# Reshaping a nanobody against a plant translationally-controlled tumor protein

The nanobody in this study covered a patch of strands and loops on the translationally-controlled tumor protein homolog of flowering plants (Mesangiospermae). That surface offered a tryptophan, a tyrosine, scattered charges and a stretch of backbone free to form hydrogen bonds. All structures and binding outcomes described here were computed, not measured.

Target sequence: MLVYQDLLSGDELLSDSFTYKELENGVLWEVEGKWVTQGPVDVDIGANPSAEGGEDESVDDTAVKVVDIVDTFRLQEQPPFDKKSFVSYIKKYIKNLTAVLEPEKADEFKKGVEGATKFLLSKLKDLQFFVGESMKDDASVAFAYYKDGATNSTFLYFSHGLKEIKC

Starting nanobody: EVQLVESGGGLVQAGGSLRLSCAASGFTLNGQHMYWYRQAPGKEREWVAAINYNGGTSYADSVKGRFTISRDNSKNTVYLQMNSLKPEDTAVYYCNVLAKIKGMRYLEYWGQGTQVTVSS

The predicted pose of the binder on its target:
Amino acid sequence: MLVYQDLLSGDELLSDSFTYKELENGVLWEVEGKWVTQGPVDVDIGANPSAEGGEDESVDDTAVKVVDIVDTFRLQEQPPFDKKSFVSYIKKYIKNLTAVLEPEKADEFKKGVEGATKFLLSKLKDLQFFVGESMKDDASVAFAYYKDGATNSTFLYFSHGLKEIKC
Amino acid sequence: EVQLVESGGGLVQAGGSLRLSCAASGFTLNGQHMYWYRQAPGKEREWVAAINYNGGTSYADSVKGRFTISRDNSKNTVYLQMNSLKPEDTAVYYCNVLAKIKGMRYLEYWGQGTQVTVSS
């Protein structure tokens, strides 16, 4: 099993259990995020005295949904960026990532990152933002949005920010 | 208590229009994912339209250009404007919400549905 670890935070962000497609000359990986169901909601049980019996049919019908990638890797949703804060984040990310990449990989990243950034900016209003479980500052961000006609989300990763770890 | 109440269904002739409403109580629609689904007799429930937390919209191919989803946060209500209705649009229409809770999890709620019947 291969796990894809964030080079900047050490958090696990993806694995080979998820199929990816390459975008922007391989600078972005694209992965579908599917809704998965967890068990009944603790909030309903704890907030309602009648739920103390634990057998309410409506509690059993009230499902908790989460996106499979978010659930699997304990990704933490962040507030949305506006354009200024997104550009600031990306400039810092490029600097930090190229400082730790092997020279050839840093060159590949720098050549393709402008196109990838323009792609993300074109979707900025629709993006959701996720970081790894540690919530470490200036780490890789997974970006999510919905394609036209889709009920499942699409996650985007900077591939150069991911390190393959054999588990 | 979270509730979703659909209204606006009815009988309409082909080519006509209806506007469905889904009024939410017990939570604020702003920042949530909202969906319309429909289920014809003997068929599986199918997705029709979505409005995401930032107001972006998407539609099933079968309704693109004819249906419009919208949200009025001040009335805590989601709408489905259905134009150029066809007999194949006949179904019970359900409002569905994924209401965000802590830890990036969502509670899924369904309304009881509203019947739309399109006669030829």
């Amino acid at each position: 099993m291969l796990v894809y670890q964030d080079l900047l935070s050490g958090d696990e962000l993806l694995s080979d259990s998820f199929t990816y497609k390459e975008l922007e000359n391989g600078v972005l990986w694209e992965v579908e995020g599917k809704w998965v169901t967890q068990g009944p909601v603790d909030v309903d049980i704890g907030a309602n005295p009648s739920a103390e019996g634990g057998e309410d049919e409506s509690v059993d019908d009230t499902a908790v949904k989460v996106v499979d990638i978010v659930d699997t890797f304990r990704l933490q949703e962040q507030p949305p960026f506006d354009k200024k804060s997104f550009v600031s984040y990306i400039k810092k990310y490029i600097k930090n990532l190229t400082a730790v990449l092997e020279p050839e990989k840093a060159d590949e990243f720098k050549k393709g990152v402008e196109g990838a950034t323009k792609f993300l900016l074109s979707k900025l209003k629709d993006l959701q933002f996720f970081v790894g479980e540690s919530m470490k500052d200036d780490a890789s961000v997974a970006f999510a949005y919905y394609k036209d006609g889709a009920t499942n989300s699409t996650f985007l990763y900077f591939s150069h920010g991911l390190k393959e770890i054999k588990c | 208590e979270v509730q979703l109440v659909e209204s606006g269904g009815g009988l309409v002739q082909a080519g006509g229009s209806l506007r469905l409403s889904c009024a939410a109580s017990g939570f604020t629609l702003n920042g949530q994912h909202m969906y319309w689904y429909r289920q014809a007799p003997g068929k599986e429930r199918e997705w029709v339209a979505a409005i995401n937390y930032n107001g972006g919209t998407s539609y099933a191919d079968s309704v693109k250009g004819r249906f419009t989803i919208s949200r009025d946060n001040s009335k805590n209500t989601v709408y489905l404007q259905m134009n150029s209705l066809k007999p194949e649009d006949t179904a019970v229409y359900y409002c569905n919400v994924l209401a965000k809770i802590k830890g990036m999890r969502y509670l899924e709620y369904w309304g009881q549905g509203t019947q739309v019947t399109v006669s030829s």

Residues are numbered sequentially along each chain, not by an antibody scheme. At the start, the binder's third complementarity-determining loop, CDR3, ran along target residues T62 to K65, while CDR1 and CDR2 reached target W35, Q128, Y146 and G149. Each round began from the best design so far, and the substituted residues were always the binder's.

## Round 1: N30->S

N30, in CDR1, had no lasting contact with the target. With serine there, predicted binding was essentially unchanged. Serine made no steady contact either, so the exchange probably mattered little to the interface. N30 stayed.

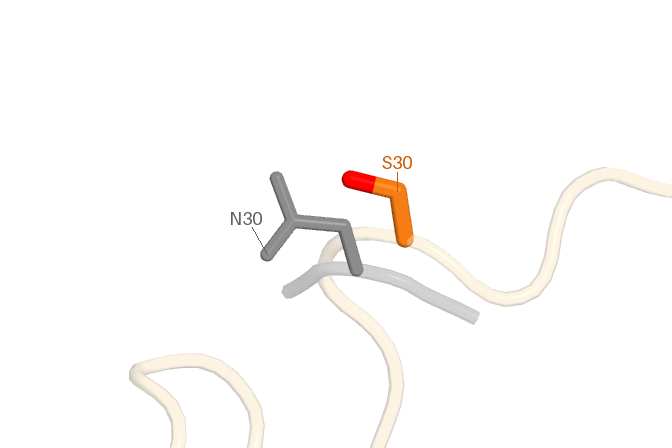
N30->S, with no target residue near enough to draw; close-ups show old side chains in gray, new ones in orange and target residues in blue. Dashes in these pictures mark polar contacts in a single prediction; the text follows the consensus of the predictions, so the two can differ.

## Round 2: L107->E and Y109->L

Both CDR3 residues rested against target T62. The double variant was a poorer predicted binder and was dropped. It could not be placed reliably on the target. Adding a charge and removing a ring may have weakened the nonpolar cover over T62, but the two effects could not be separated.

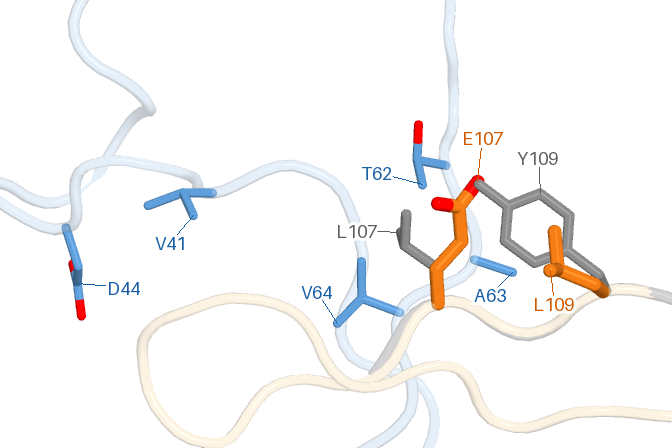
L107->E and Y109->L near target T62, A63 and V64.

## Round 3: S58->E

S58, in CDR2, lay against target G149. Glutamate left predicted binding about the same, and serine was retained. The variant's position on the target was uncertain, so the contacts offered no explanation.

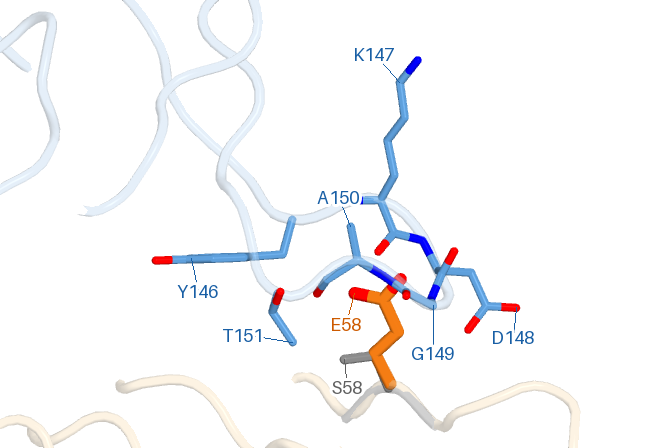
S58->E, overlaid on the earlier design's pose, beside target Y146 to T151.

## Round 4: Y109->F

This substitution removed the hydroxyl from a CDR3 ring that touched target T62. The modelled interface neither improved nor deteriorated appreciably. No dependable pose emerged, though the outcome suggested that the hydroxyl contributed little. Y109 remained.

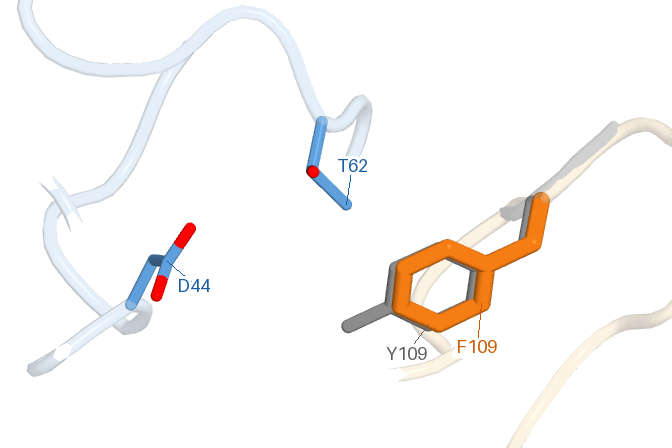
Y109->F near target D44 and T62.

## Round 5: Y53->H

Y53, in CDR2, leaned on target Q128. The smaller, more polar histidine was expected to leave affinity much as it was, and was not adopted. Its contacts could not be established, but the tyrosine did not appear essential.

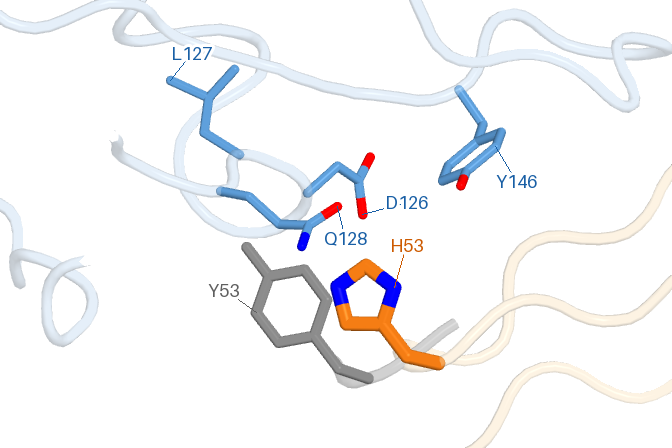
Y53->H with target D126, L127, Q128 and Y146.

## Round 6: L98->E

L98, in CDR3, packed against target W35 and K65. Glutamate was predicted to diminish binding, so leucine stayed. No reliable binding geometry was found. Although a nearby lysine might seem to invite an acid, a carboxylate was probably a poor partner for the tryptophan ring and the lysine's hydrocarbon stem.

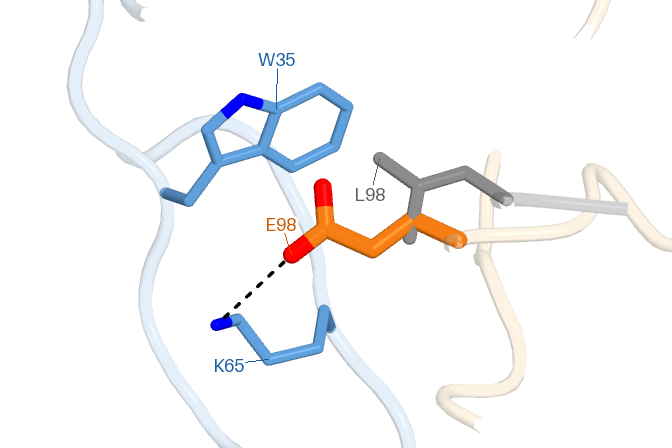
L98->E beside target W35 and K65.

## Round 7: H33->Y

H33, in CDR1, contacted two target aromatics, W35 and Y146. With tyrosine, the modelled interface improved, and this became the best design so far. Y33 kept both contacts and added a hydrogen bond to target Q128. Its longer reach apparently supplied a polar partner without sacrificing aromatic packing.

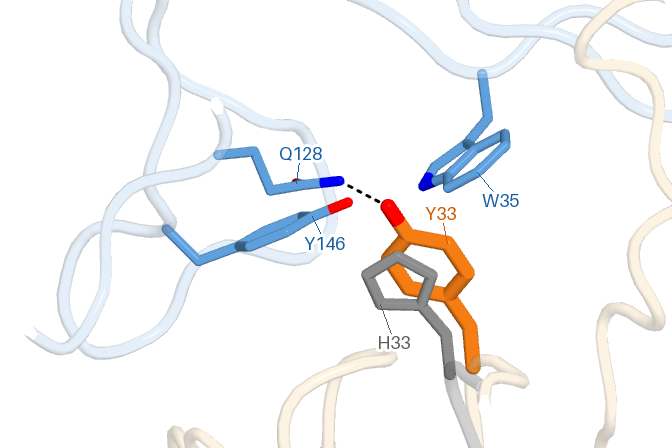
H33->Y among target W35, Q128 and Y146.

## Round 8: S58->T and M104->G

In the current model, S58 in CDR2 only grazed target A150, while M104 in CDR3 packed against target V70, E77 and F130. The pair was a better predicted binder, and both substitutions were carried forward.

The nanobody shifted on the target. T58 brushed target K147 through A150, and G104 lightly touched target K65 and V66. Giving up the methionine's packing may have let the loop settle differently, but these slight contacts did not explain the gain, and neither substitution could be credited alone.

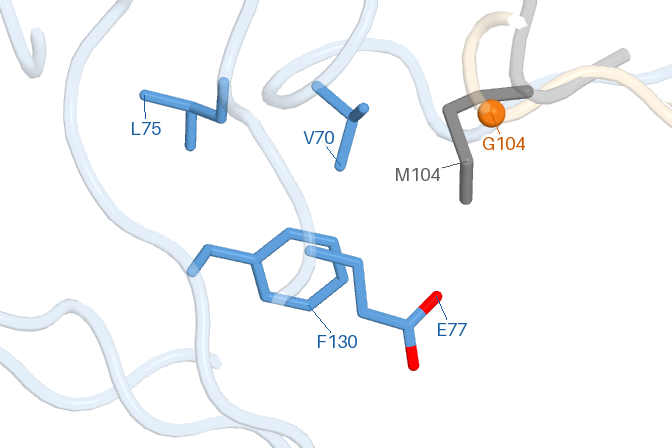
M104->G with target V70, L75, E77 and F130.

## Round 9: G104->V and Y106->W

Both substitutions enlarged CDR3 residues. G104 skimmed target K65 and V66, while Y106 lay on target W35 and formed a backbone-to-backbone hydrogen bond with K65. Predicted binding was reduced, and the pair was discarded.

V104 reached target V70, and W106 preserved both of the tyrosine's interactions, so the contacts did not account for the decline. Extra bulk or lost glycine flexibility might have strained the loop.

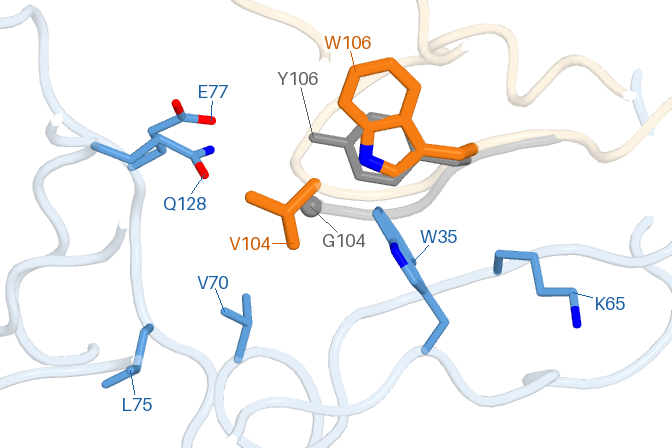
G104->V and Y106->W near target W35, K65, V70 and E77.

## Round 10: N52->F

N52, in CDR2, sat against target Y146. Phenylalanine was expected to enhance affinity greatly, and it joined the best design so far.

F52 touched the same tyrosine, but the binder repositioned. Its Y33 gained a hydrogen bond to target Y146, its Y35 met target T151, and its T58 hydrogen-bonded to target D148. Binder N54 lost a hydrogen bond to the backbone of target K125. A nonpolar ring probably suited Y146 better than an amide and helped seat the neighbouring residues along that loop.

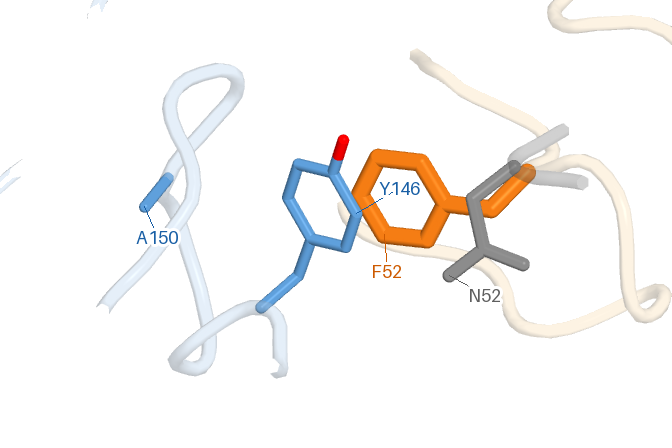
N52->F beside target Y146 and A150.

## Round 11: Y106->G

Y106, in CDR3, now packed on target W35 and K65 and still hydrogen-bonded to the K65 backbone. Replacing it with glycine made the modelled interface deteriorate sharply, and tyrosine was kept. The variant had no trustworthy pose. Glycine can form backbone hydrogen bonds, but it removed the ring and probably loosened the segment that paired with the target.

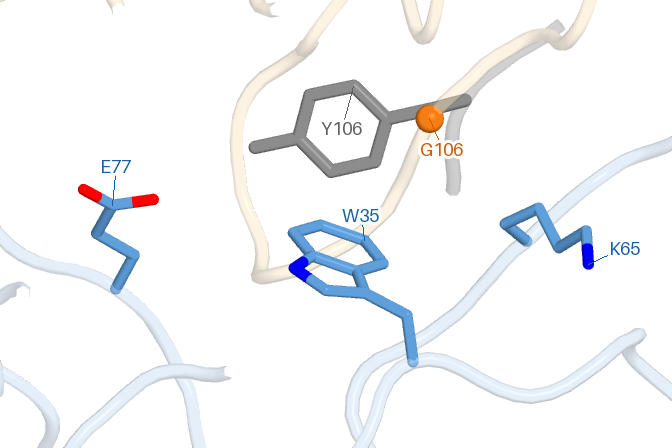
Y106->G with target W35, K65 and E77.

## Round 12: F52->K and R105->Y

F52 in CDR2 rested on target Y146, and R105 in CDR3 lay across target V64 and V66. This combination was a far poorer predicted binder and was set aside.

Both replacements kept those contacts and added hydrogen bonds, K52 to the backbone of target A150 and Y105 to target D71. However, the pose moved, separating binder Y35 from target T151 and breaking the bond from binder T58 to target D148. Both contacts had arrived with F52, making its loss a plausible cause, though Y105 may also have contributed.

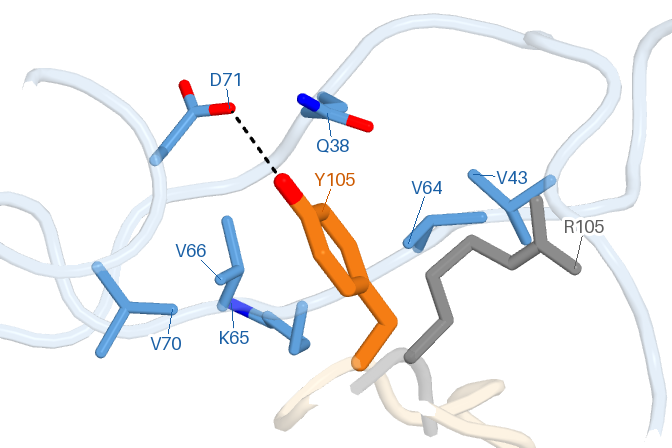
R105->Y near target V64, V66, V70 and D71.

## Round 13: N54->K

N54, in CDR2, made only glancing contact with target K125 and D126. Lysine was predicted to diminish binding severely, so asparagine remained.

K54 hydrogen-bonded to the backbone of target L127, and binder Y53 gained bonds to target E77 and Q128, while binder T58 lost its packing on target G149. These changes did not readily explain so large a drop. One possibility was that accommodating the long, charged side chain disturbed the seating of CDR2.

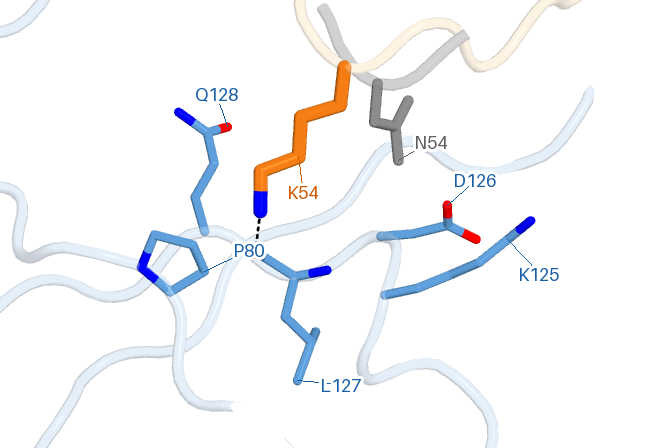
N54->K with target K125, D126, L127 and Q128.

## Round 14: Y33->F

Y33, in CDR1, packed against target W35 and Y146 and hydrogen-bonded to target Q128 and Y146. Removing its hydroxyl was expected to reduce affinity, and the change was not kept.

F33 preserved the packing but lost both bonds. Binder Y53 gained a bond to the backbone of target D126, and binder T58 came away from target G149. Together with the histidine comparison, this suggested that position 33 benefited from both a ring and a well-placed hydroxyl.

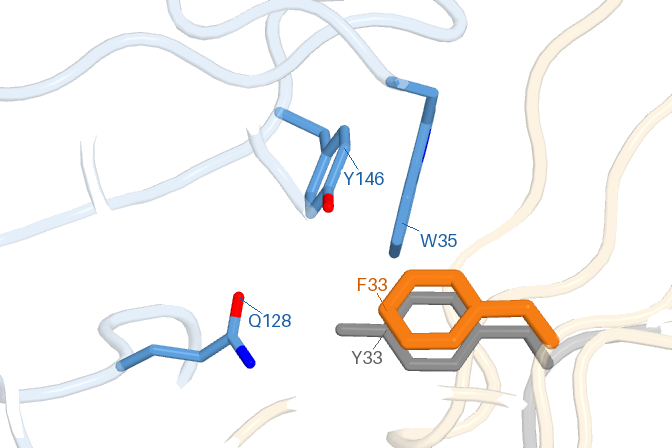
Y33->F among target W35, Q128 and Y146.

## Round 15: Y53->S

Y53, in CDR2, still lay against target Q128. With the much smaller serine, predicted binding held roughly steady, and the design stayed as it was. S53 scarcely reached Q128, implying, as histidine had, that this packing counted for little.

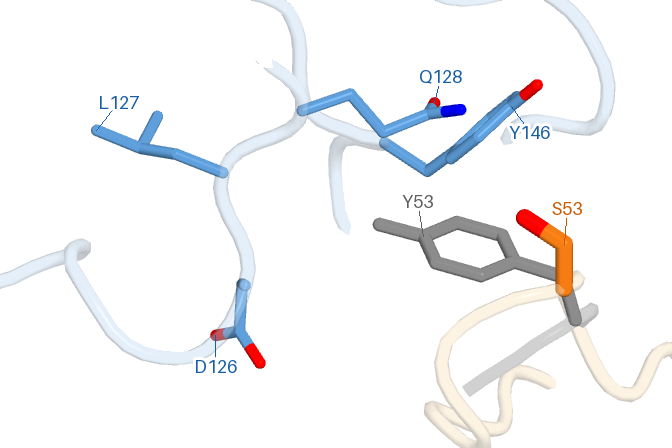
Y53->S near target D126, Q128 and Y146.

## Round 16: L107->F

L107, in CDR3, touched target T62. The phenylalanine variant was a comparable predicted binder and did not displace it. F107 contacted target V64 as well as T62, so the site seemed to tolerate a larger hydrophobic group without rewarding it.

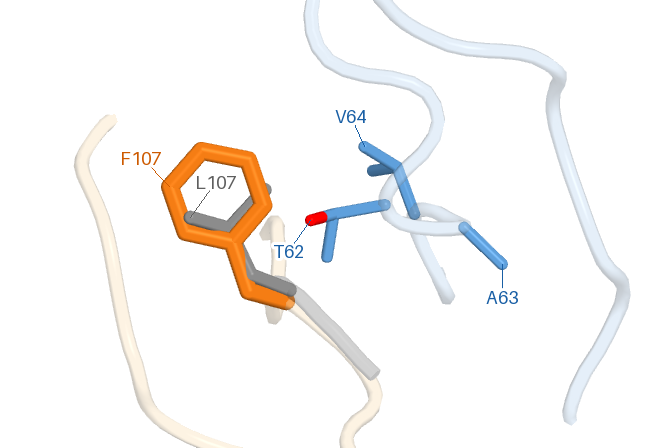
L107->F beside target T62, A63 and V64.

## Round 17: R105->K

R105, in CDR3, packed against target V64 and V66. Lysine left predicted binding effectively unchanged, and arginine was retained. Despite a shift in pose, K105 covered the same valines, probably because both side chains have long hydrocarbon stems.

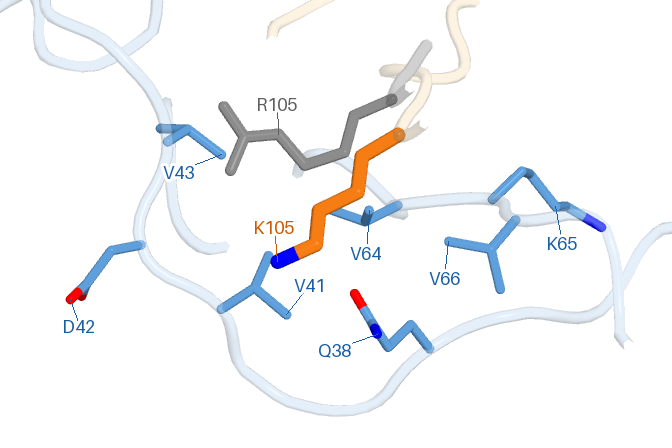
R105->K near target V64, K65 and V66.

## What the predictions favor on this target

The best design overall came from round 10 and carried H33->Y, N52->F, S58->T and M104->G. It was a far better predicted binder than the starting nanobody, with a confidently modelled interface.

Final nanobody: EVQLVESGGGLVQAGGSLRLSCAASGFTLNGQYMYWYRQAPGKEREWVAAIFYNGGTTYADSVKGRFTISRDNSKNTVYLQMNSLKPEDTAVYYCNVLAKIKGGRYLEYWGQGTQVTVSS

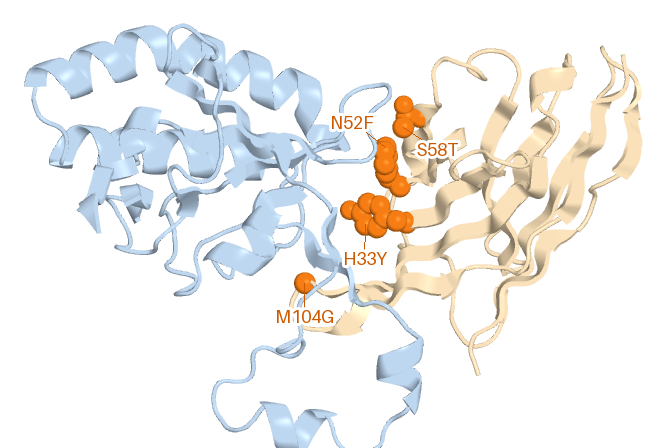
The final complex, with the target pale blue, the binder pale orange and side chains that differ from the start as orange spheres.

The predictions favored aromatic cover for target W35 and Y146. Binder position 33 did best as tyrosine, whose hydroxyl reached target Q128 and Y146, and position 52 as phenylalanine. Along the adjoining target loop, binder Y35 and W47 packed on T151, while binder T58 hydrogen-bonded to D148 and G149, and binder K64 formed a salt bridge with D148.

In CDR3, the predictions favored a hydrophobic L98 and an aromatic Y106 against target W35 and K65. Backbone bonds from binder Y106 and E108 held target K65 and A63, and binder K100 paired with target E77. G104 and T58 were supported only as a pair. Positions 30, 53, 105, 107 and 109 tolerated the single substitutions tried.

The models argued against an acid at binder position 98, lysine at 54, and removing the ring at 106 or the hydroxyl at 33. They also disfavored the pairs E107 with L109, V104 with W106, and K52 with Y105. Added hydrogen bonds were no guarantee: the predictions favored designs that kept the aromatic packing intact and CDR2 seated along target Y146 to T151.